# Side-chain swaps in an antibody against a lipocalin

The target is a lipocalin family protein from Longimicrobium sp.

Target sequence: MLRGRFLIAMLIALAATLAGCGDPAGSDGITGEYTLRTVNGTAVPATLDPMTSIQAGSLELRRGGRFSFTIESSVPGSGPIPDRRVTTEEGTYTSSGSTISLFYEDVDANAVPVTGVVSGNTLTLAMPFGGAWVFVR

Starting antibody Fv, numbered sequentially along each chain: VH: QVQLQQSGAELVKPGASVKISCKASGYTFTHHYINWVKQRPGKGLEWIGQISPESGSTNYNGKFKGKATLTADKSSSTAYMQFSSLTSEDSAVYFCARKASFFSLGLGYWGQGTTLTVSS VL: DIQMTQTTSSLSASLGDRVSISCRASQDISKFLNWYQQKPDGTVKLLIHYASKLHSGVPSRFSGSGFGTDYSLTITNLEQEDIATYFCQQESLFFLTFGAGTKLEIK

Backbone model:
Amino acid sequence: MLRGRFLIAMLIALAATLAGCGDPAGSDGITGEYTLRTVNGTAVPATLDPMTSIQAGSLELRRGGRFSFTIESSVPGSGPIPDRRVTTEEGTYTSSGSTISLFYEDVDANAVPVTGVVSGNTLTLAMPFGGAWVFVR
Amino acid sequence: QVQLQQSGAELVKPGASVKISCKASGYTFTHHYINWVKQRPGKGLEWIGQISPESGSTNYNGKFKGKATLTADKSSSTAYMQFSSLTSEDSAVYFCARKASFFSLGLGYWGQGTTLTVSS
Amino acid sequence: DIQMTQTTSSLSASLGDRVSISCRASQDISKFLNWYQQKPDGTVKLLIHYASKLHSGVPSRFSGSGFGTDYSLTITNLEQEDIATYFCQQESLFFLTFGAGTKLEIK
Repeated sequence: MLRGRFLIAMLIALAATLAGCGDPAGSDGITGEYTLRTVNGTAVPATLDPMTSIQAGSLELRRGGRFSFTIESSVPGSGPIPDRRVTTEEGTYTSSGSTISLFYEDVDANAVPVTGVVSGNTLTLAMPFGGAWVFVR
Repeated sequence: QVQLQQSGAELVKPGASVKISCKASGYTFTHHYINWVKQRPGKGLEWIGQISPESGSTNYNGKFKGKATLTADKSSSTAYMQFSSLTSEDSAVYFCARKASFFSLGLGYWGQGTTLTVSS
Repeated sequence: DIQMTQTTSSLSASLGDRVSISCRASQDISKFLNWYQQKPDGTVKLLIHYASKLHSGVPSRFSGSGFGTDYSLTITNLEQEDIATYFCQQESLFFLTFGAGTKLEIK
């Protein structure tokens, strides 16, 4: 399964083509809070990597073209109860047809966006961590 | 541009304490973990741990639990690694490093390294 | 605890050669593996992430492959600037483990 920059590079080449004709970000048609349902086909809670289980997540697309992406993770703790981690990434997004592109803040100017597809109430991101993350609103 | 600037070389005696700094610039400091890596002379890289500057939450390599203490100062955008009760085994170059983003793979941004020498 | 083993500690090769550096994980790591280059001056750079993806700015003569527990970094058309130590590294979202490194020398 593809993870990391190769998947992003492939999707970015496609998304860059589509983004050249993109609509203004912040359209009411796609805004809202999307709840994470699956990671690479597995319903949450899902194992992401050898040490990490994704427990929950949300992606908020706001009017004005900003997003907030929050993930709840579980990792091994020192005792019998796993430790919890909450991580939030923010940035801007653009859309073109059914394609969206997320631009995380605080990265190099040449960093490539995370791309995805919106179909009805379903949003699918091609994540650097190996595959599709599917969200539903 | 993302930059991680580390404090200068340290020469200390066994039993002393030292605090190594990593000053971040070019990004919002609180949004990304700072990782620390040890390299003894002629040896490989060893991950020590990481800290979230936002929450102060840490994840340590079990080998370094109780040995190193990671902290961060939001107001100065600086992460710190402190050792106490130093021994010759602590002589090493120490790097701070950051991932490109939380969900990306690999440490894409590295500090220049800080040489610590523990000598009697 | 995941251990990363690079059994070859040093490797000699000639300019223009093709070399491969091996890395083995103690358990299946599902391609969550990165490769780093450390130049003689101590500078560390990310080369490959997710087993096979080139990091931005890395020459195409570098490539990575593998799955499960067995991974490799391949350098083709070896150049003088490729004198370095190469580290594999297992990554999870919150924890990292490096291999011991393989030093590449030009003979």

All structures and outcomes here are computed, with each swap's effect deduced from a predicted complex rather than measured.

## Trial 1

Light-chain Ser92, in CDR-L3, rests against target Met51. What does Ser92Arg do?

Prediction: It is expected to bind far more weakly than the reference, the best design so far. No reliable binding arrangement emerges; arginine may be too bulky here.

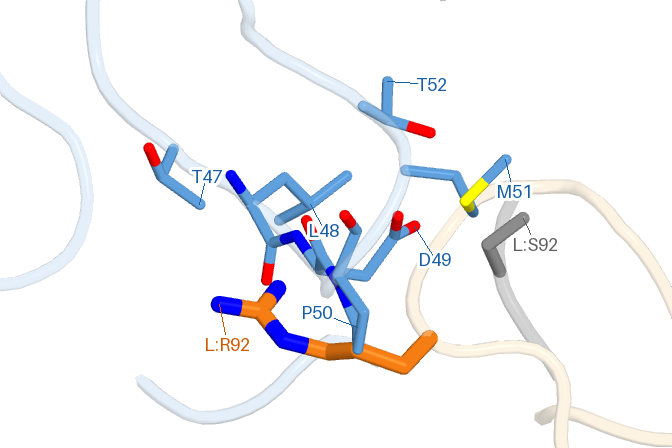
Light-chain Ser92Arg overlaid on the reference pose near target Asp49 and Met51, with the old side chain gray, the new orange and target residues blue. Here and below, any dashes link polar atoms that lie close in one sampled model; the text goes by what most predictions agree on, which may be fewer bonds.

## Trial 2

Light-chain Leu54 has no steady target contact, while Ser92 meets target Met51. How does Leu54Phe/Ser92Ala fare?

Prediction: The predicted effect is strongly negative, and the docking is uncertain. Serine's hydroxyl may matter, but either swap could be responsible.

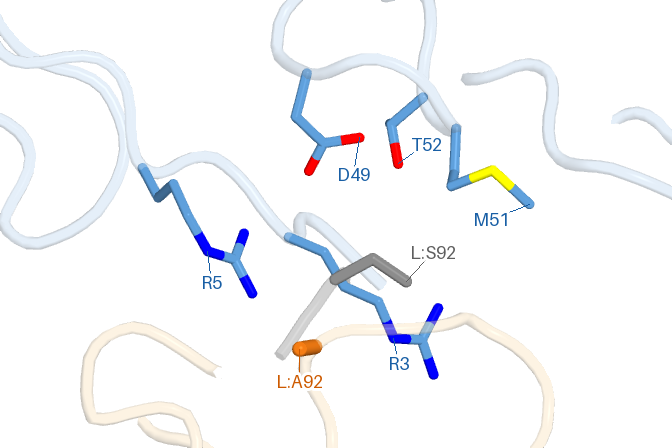
Light-chain Ser92Ala with target Asp49, Met51 and Thr52.

## Trial 3

Light-chain Tyr50 grazes target Gly130. Light-chain Leu93 contacts target Leu48 and Thr52, and its backbone hydrogen-bonds to Asp49. What follows from Tyr50Trp/Leu93Val?

Prediction: Affinity is expected to fall sharply, with no dependable complex. Valine may lack leucine's reach, or tryptophan may crowd the interface.

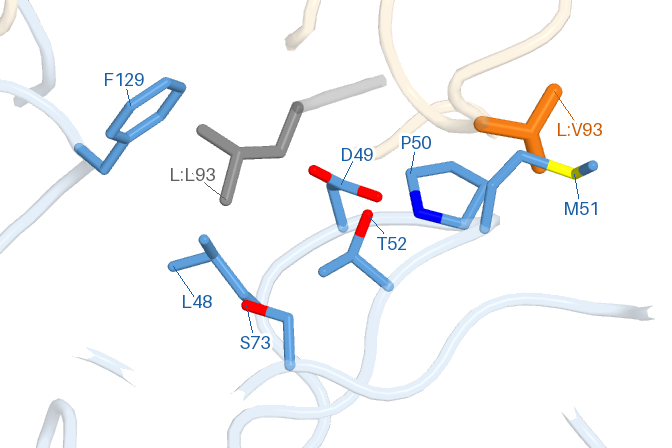
Light-chain Leu93Val overlaid on the reference pose, with target Leu48, Asp49 and Thr52.

## Trial 4

Heavy-chain Glu54 makes no lasting contact. Heavy-chain Phe102, in CDR-H3, lies against target Thr87 and Glu89, with a backbone hydrogen bond to the latter. What about Glu54Phe/Phe102Pro?

Prediction: A much weaker binder is expected, its placement unresolved. Proline cannot donate a backbone hydrogen bond, a plausible cause, though it is not tested alone.

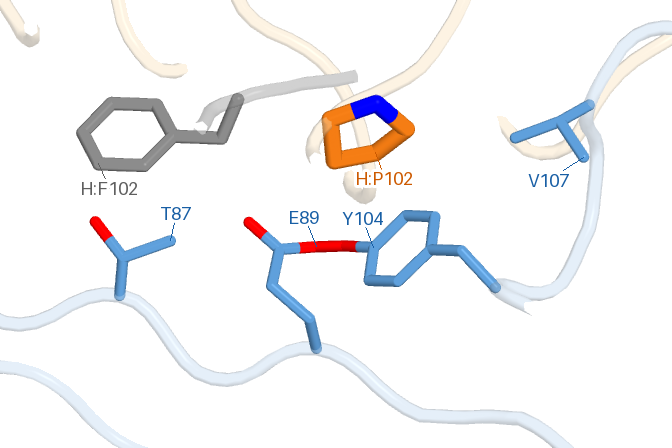
Heavy-chain Phe102Pro with target Thr87 and Glu89.

## Trial 5

Light-chain Ile29 brushes target Pro50, while light-chain Lys53 and Leu54 lack steady contacts. What if Ile29Val/Lys53Tyr/Leu54Val joins heavy-chain Phe102Leu, beside target Thr87 and Glu89?

Prediction: Binding is predicted to stay about the same, so the starting design remains the reference. Leu102 contacts target Thr87, Thr88 and Glu89 without the hydrogen bond, and light-chain Tyr53 and Tyr50 reach target Pro128. Gains and losses may cancel.

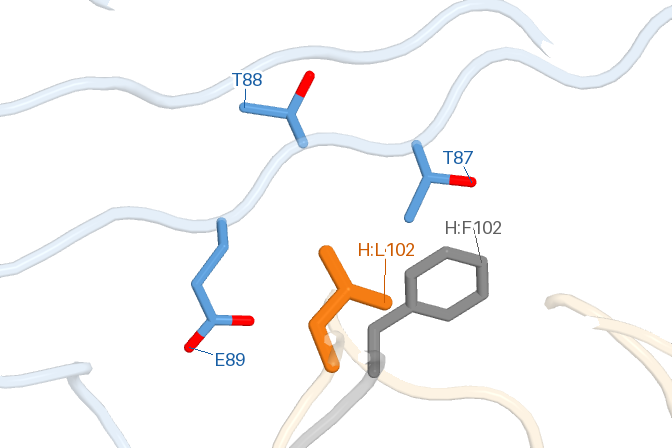
Heavy-chain Phe102Leu with target Thr87, Thr88 and Glu89.

## Trial 6

Heavy-chain His31, in CDR-H1, hydrogen-bonds to target Asp106. How does His31Arg compare?

Prediction: The swap is expected to enhance affinity and enters the reference. Arg31 forms a salt bridge with target Glu90 and touches Glu105. A long, positive side chain seems to suit this acidic patch, despite target Arg66 nearby.

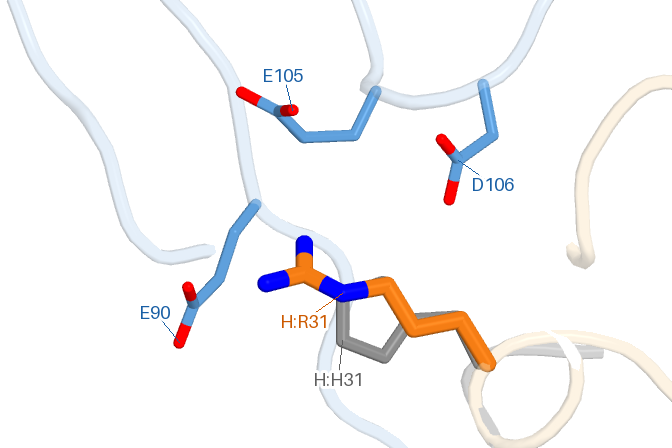
Heavy-chain His31Arg with target Glu90, Glu105 and Asp106.

## Trial 7

Heavy-chain Tyr27 leans on target Asp106, and heavy-chain Gly108 has no steady partner. What does Tyr27Lys/Gly108Lys do?

Prediction: The pair is predicted to strengthen binding, and both are kept. Lys108 forms a salt bridge with target Asp108, while Lys27 only skims Glu105 and Asp106. Complementary charge probably outweighs two lost hydrogen bonds to the target's backbone.

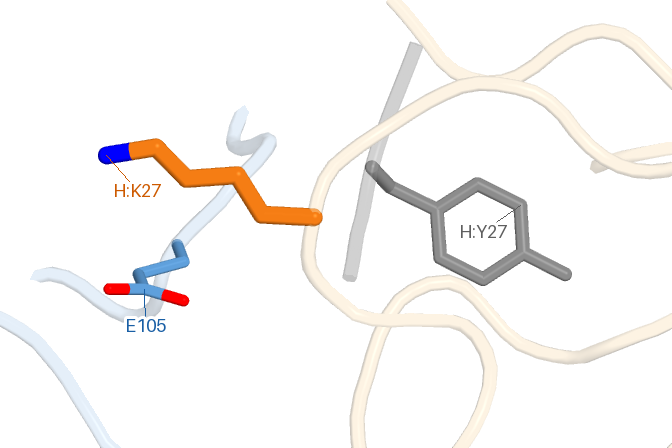
Heavy-chain Tyr27Lys near target Glu105, with the old binder overlaid on the new pose.

## Trial 8

Light-chain Tyr50 now lies against target Phe129 and hydrogen-bonds to its backbone. What is the effect of Tyr50Lys?

Prediction: The predicted effect is positive, giving a new reference. Lys50 holds no steady contact, so local interactions do not explain the gain, although heavy-chain Lys27 acquires a salt bridge with target Glu105.

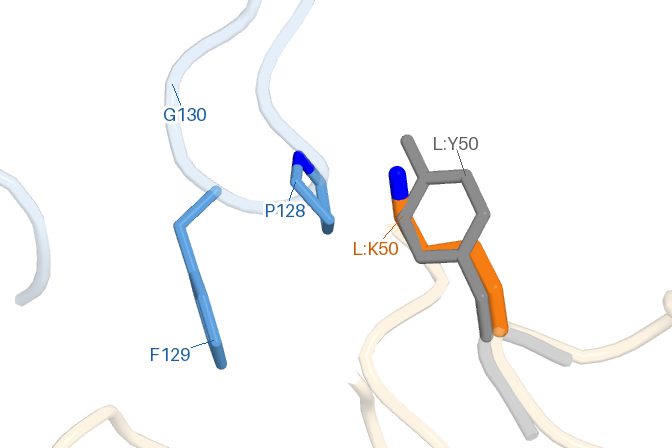
Light-chain Tyr50Lys with target Pro128, Phe129 and Gly130.

## Trial 9

Heavy-chain Asn59 hydrogen-bonds to target Arg85, and light-chain Phe95 sits against target Met51 and Val75. How does heavy-chain Asn59Ser with light-chain Phe95Trp fare?

Prediction: This variant is expected to be a weaker binder. Ser59 preserves the hydrogen bond, but Trp95 loses both contacts, suggesting that the larger ring fits this hydrophobic spot poorly.

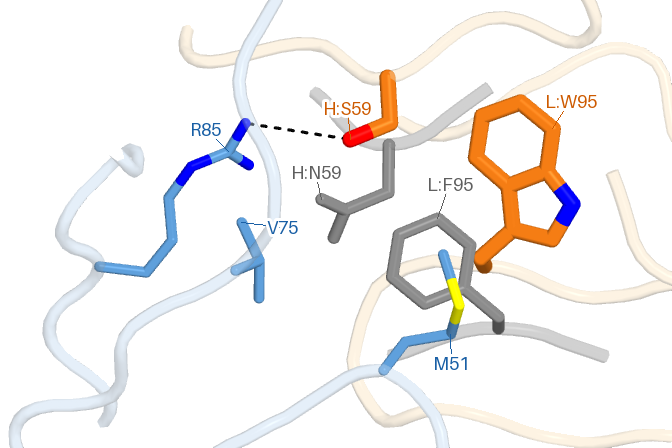
Heavy-chain Asn59Ser and light-chain Phe95Trp with target Met51, Val75 and Arg85.

## Trial 10

Heavy-chain Ser57 touches target Arg85, and heavy-chain Ser104 just reaches target Tyr104. What comes of Ser57Asp/Ser104Arg?

Prediction: Together they are expected to enhance affinity, and both carry forward. Arg104 hydrogen-bonds to the backbone of target Val112, and Asp57 sets a negative charge against Arg85. Either may help, even as heavy-chain Lys27 loses its salt bridge.

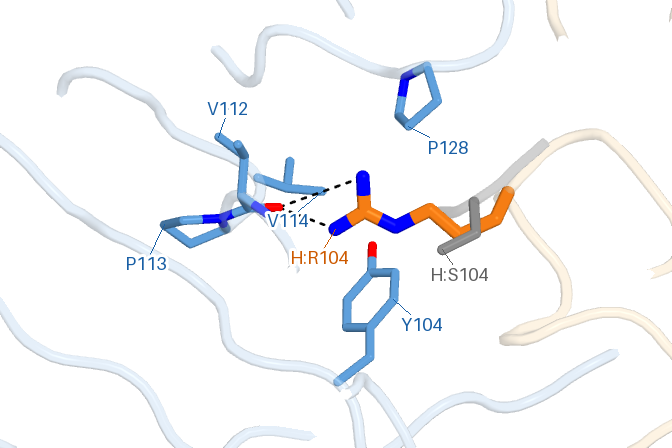
Heavy-chain Ser104Arg with target Tyr104, Val112 and Pro128.

## Trial 11

Heavy-chain Asp57 contacts target Arg85, and light-chain Phe95 contacts target Met51 and Val75. What happens with heavy-chain Asp57Ser and light-chain Phe95Met?

Prediction: Binding is predicted to weaken greatly. Ser57 scarcely reaches Arg85, and Met95 keeps Met51 but loses Val75. The missing charge and the missing ring may both contribute.

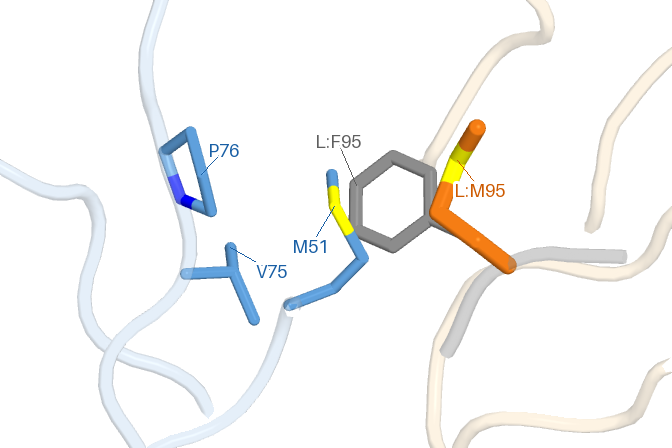
Light-chain Phe95Met with target Met51, Val75 and Pro76.

## Trial 12

Light-chain Leu93 touches target Leu48, Asp49, Thr52 and Phe129, while light-chain Phe94 spans target Thr52, Ser73, Val75 and Arg85. How does Leu93Lys/Phe94Tyr compare?

Prediction: A large drop in affinity is expected, and no trustworthy pose appears. Placing a charge among leucine's partly hydrophobic neighbors seems likelier to harm than adding a hydroxyl.

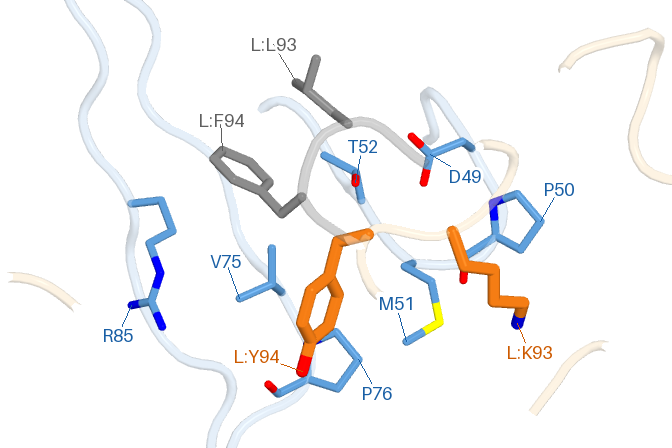
Light-chain Leu93Lys/Phe94Tyr overlaid on the reference pose, with target Asp49, Thr52, Val75 and Arg85.

## Trial 13

Heavy-chain Phe103 nestles among target Phe69, Glu89, Tyr104 and Met127. What does Phe103Ile do?

Prediction: The predicted effect is neutral, and the reference stands. Ile103 retains Tyr104 and Met127 and trades the others for Pro128, so a hydrophobic side chain without a ring appears sufficient.

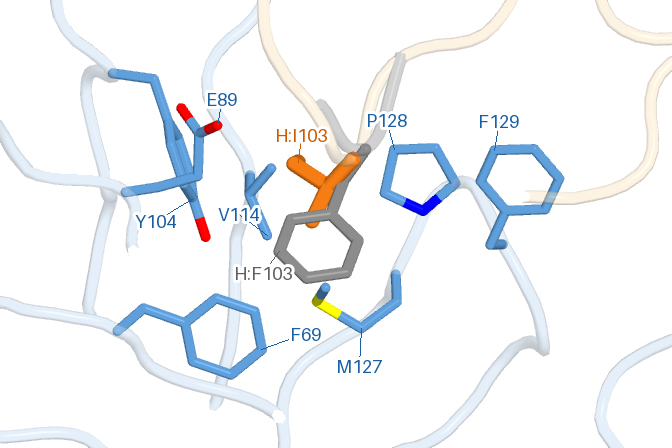
Heavy-chain Phe103Ile with target Phe69, Tyr104, Met127 and Pro128.

## Trial 14

Heavy-chain Phe102 meets target Thr87 and Glu89. Light-chain Lys50 grazes target Pro128, Phe94 covers target Thr52, Ser73, Val75 and Arg85, and Leu96 has no steady partner. What about heavy-chain Phe102Ile with light-chain Lys50Tyr/Phe94Tyr/Leu96Ser?

Prediction: A stronger binder is expected, and all four swaps enter the reference. Ile102 keeps its contacts and backbone hydrogen bond while adding target Phe69 and Ile71. Tyr94 adds a hydrogen bond to Thr87, Tyr50 returns to Phe129, and Ser96 remains unengaged. Fuller packing may explain the gain, though no swap is isolated. Tyr94's presence here also points toward Lys93 as the problem in trial 12.

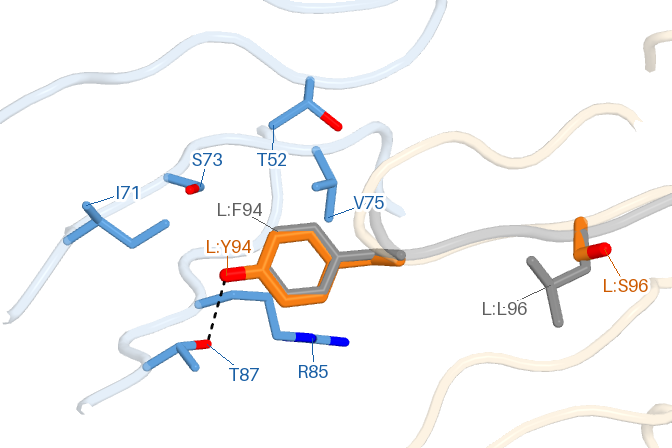
Light-chain Phe94Tyr/Leu96Ser with target Thr52, Ser73, Val75, Arg85 and Thr87.

## Trial 15

Light-chain Tyr94 lies across target Thr52, Ser73, Val75 and Arg85 and hydrogen-bonds to Thr87. How does Tyr94His fare?

Prediction: Expected affinity is essentially unchanged, and Tyr94 stays. His94 still contacts Val75 and Arg85 and hydrogen-bonds to Ser73 instead, suggesting that either polar ring serves.

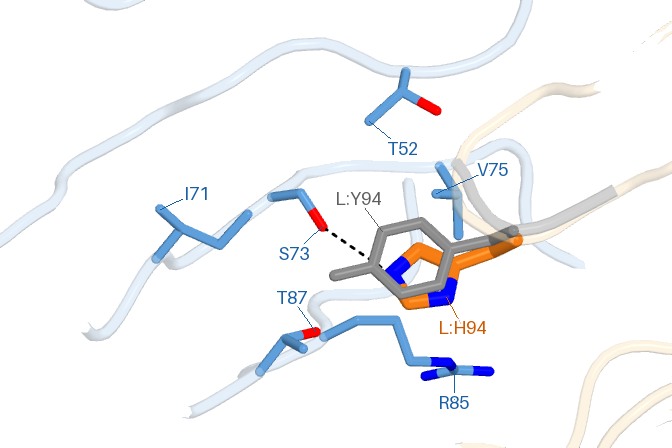
Light-chain Tyr94His with target Ser73, Val75, Arg85 and Thr87.

## Trial 16

Heavy-chain Asp57 touches target Arg85. Light-chain Lys53 hydrogen-bonds to target Pro128's backbone, Ser92 meets target Asp49 and Met51, and Tyr94 bridges target Thr52 to Thr87. What follows from heavy-chain Asp57Asn with light-chain Lys53Val/Ser92Thr/Tyr94Asp?

Prediction: The combination is predicted to weaken binding severely. Asp94 gains a salt bridge with Arg85 but loses Thr52, Ser73 and Thr87. Val53 disengages, Asn57 hardly reaches Arg85, and Thr92 keeps serine's contacts. One new charge pair apparently cannot offset these losses.

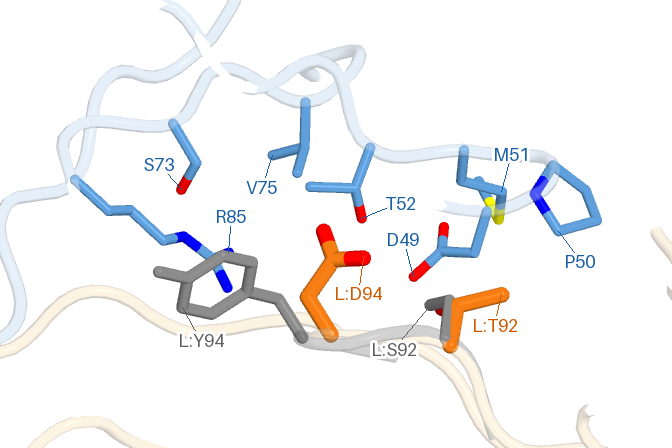
Light-chain Ser92Thr/Tyr94Asp with target Asp49, Met51, Val75 and Arg85.

## What this target wants

The best design comes from trial 14 and is predicted to bind far more strongly than the start, with a confidently modelled interface. It carries heavy-chain Tyr27Lys/His31Arg/Ser57Asp/Phe102Ile/Ser104Arg/Gly108Lys and light-chain Phe94Tyr/Leu96Ser.

Final sequence: VH: QVQLQQSGAELVKPGASVKISCKASGKTFTRHYINWVKQRPGKGLEWIGQISPESGDTNYNGKFKGKATLTADKSSSTAYMQFSSLTSEDSAVYFCARKASIFRLGLKYWGQGTTLTVSS VL: DIQMTQTTSSLSASLGDRVSISCRASQDISKFLNWYQQKPDGTVKLLIHYASKLHSGVPSRFSGSGFGTDYSLTITNLEQEDIATYFCQQESLYFSTFGAGTKLEIK

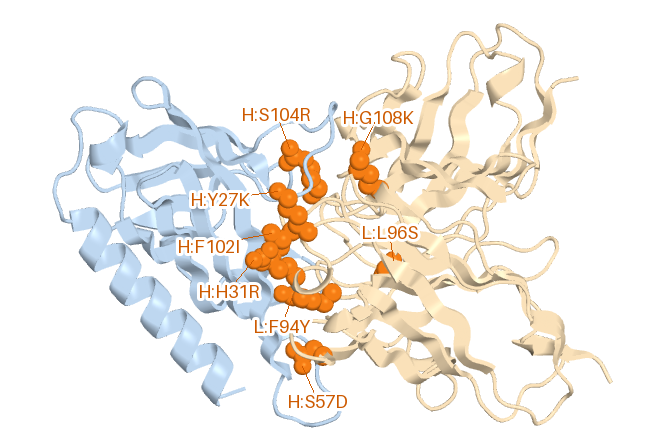
The final complex, with the target pale blue, the binder pale orange and side chains that differ from the start as orange spheres.

The predictions favor positive side chains facing the target's acidic Glu90, Glu105, Asp106 and Asp108. Heavy-chain Arg31 has the clearest support, with Lys27 and Lys108 helping as a pair. Heavy-chain Asp57 beside target Arg85 and Arg104 reaching the target backbone are likewise favored together.

Heavy-chain positions 102 and 103 suit hydrophobic side chains against the target's strands around Phe69, and neither needs a ring. In the light chain, the predictions favor Ser92, Leu93, tyrosine or histidine at 94, and Phe95, covering target Leu48 to Thr52 and Val75.

They argue against arginine at light-chain 92. Other swaps at light-chain 92, 93 and 95, aspartate at light-chain 94 and proline at heavy-chain 102 also look best avoided, though each is tested only in combination.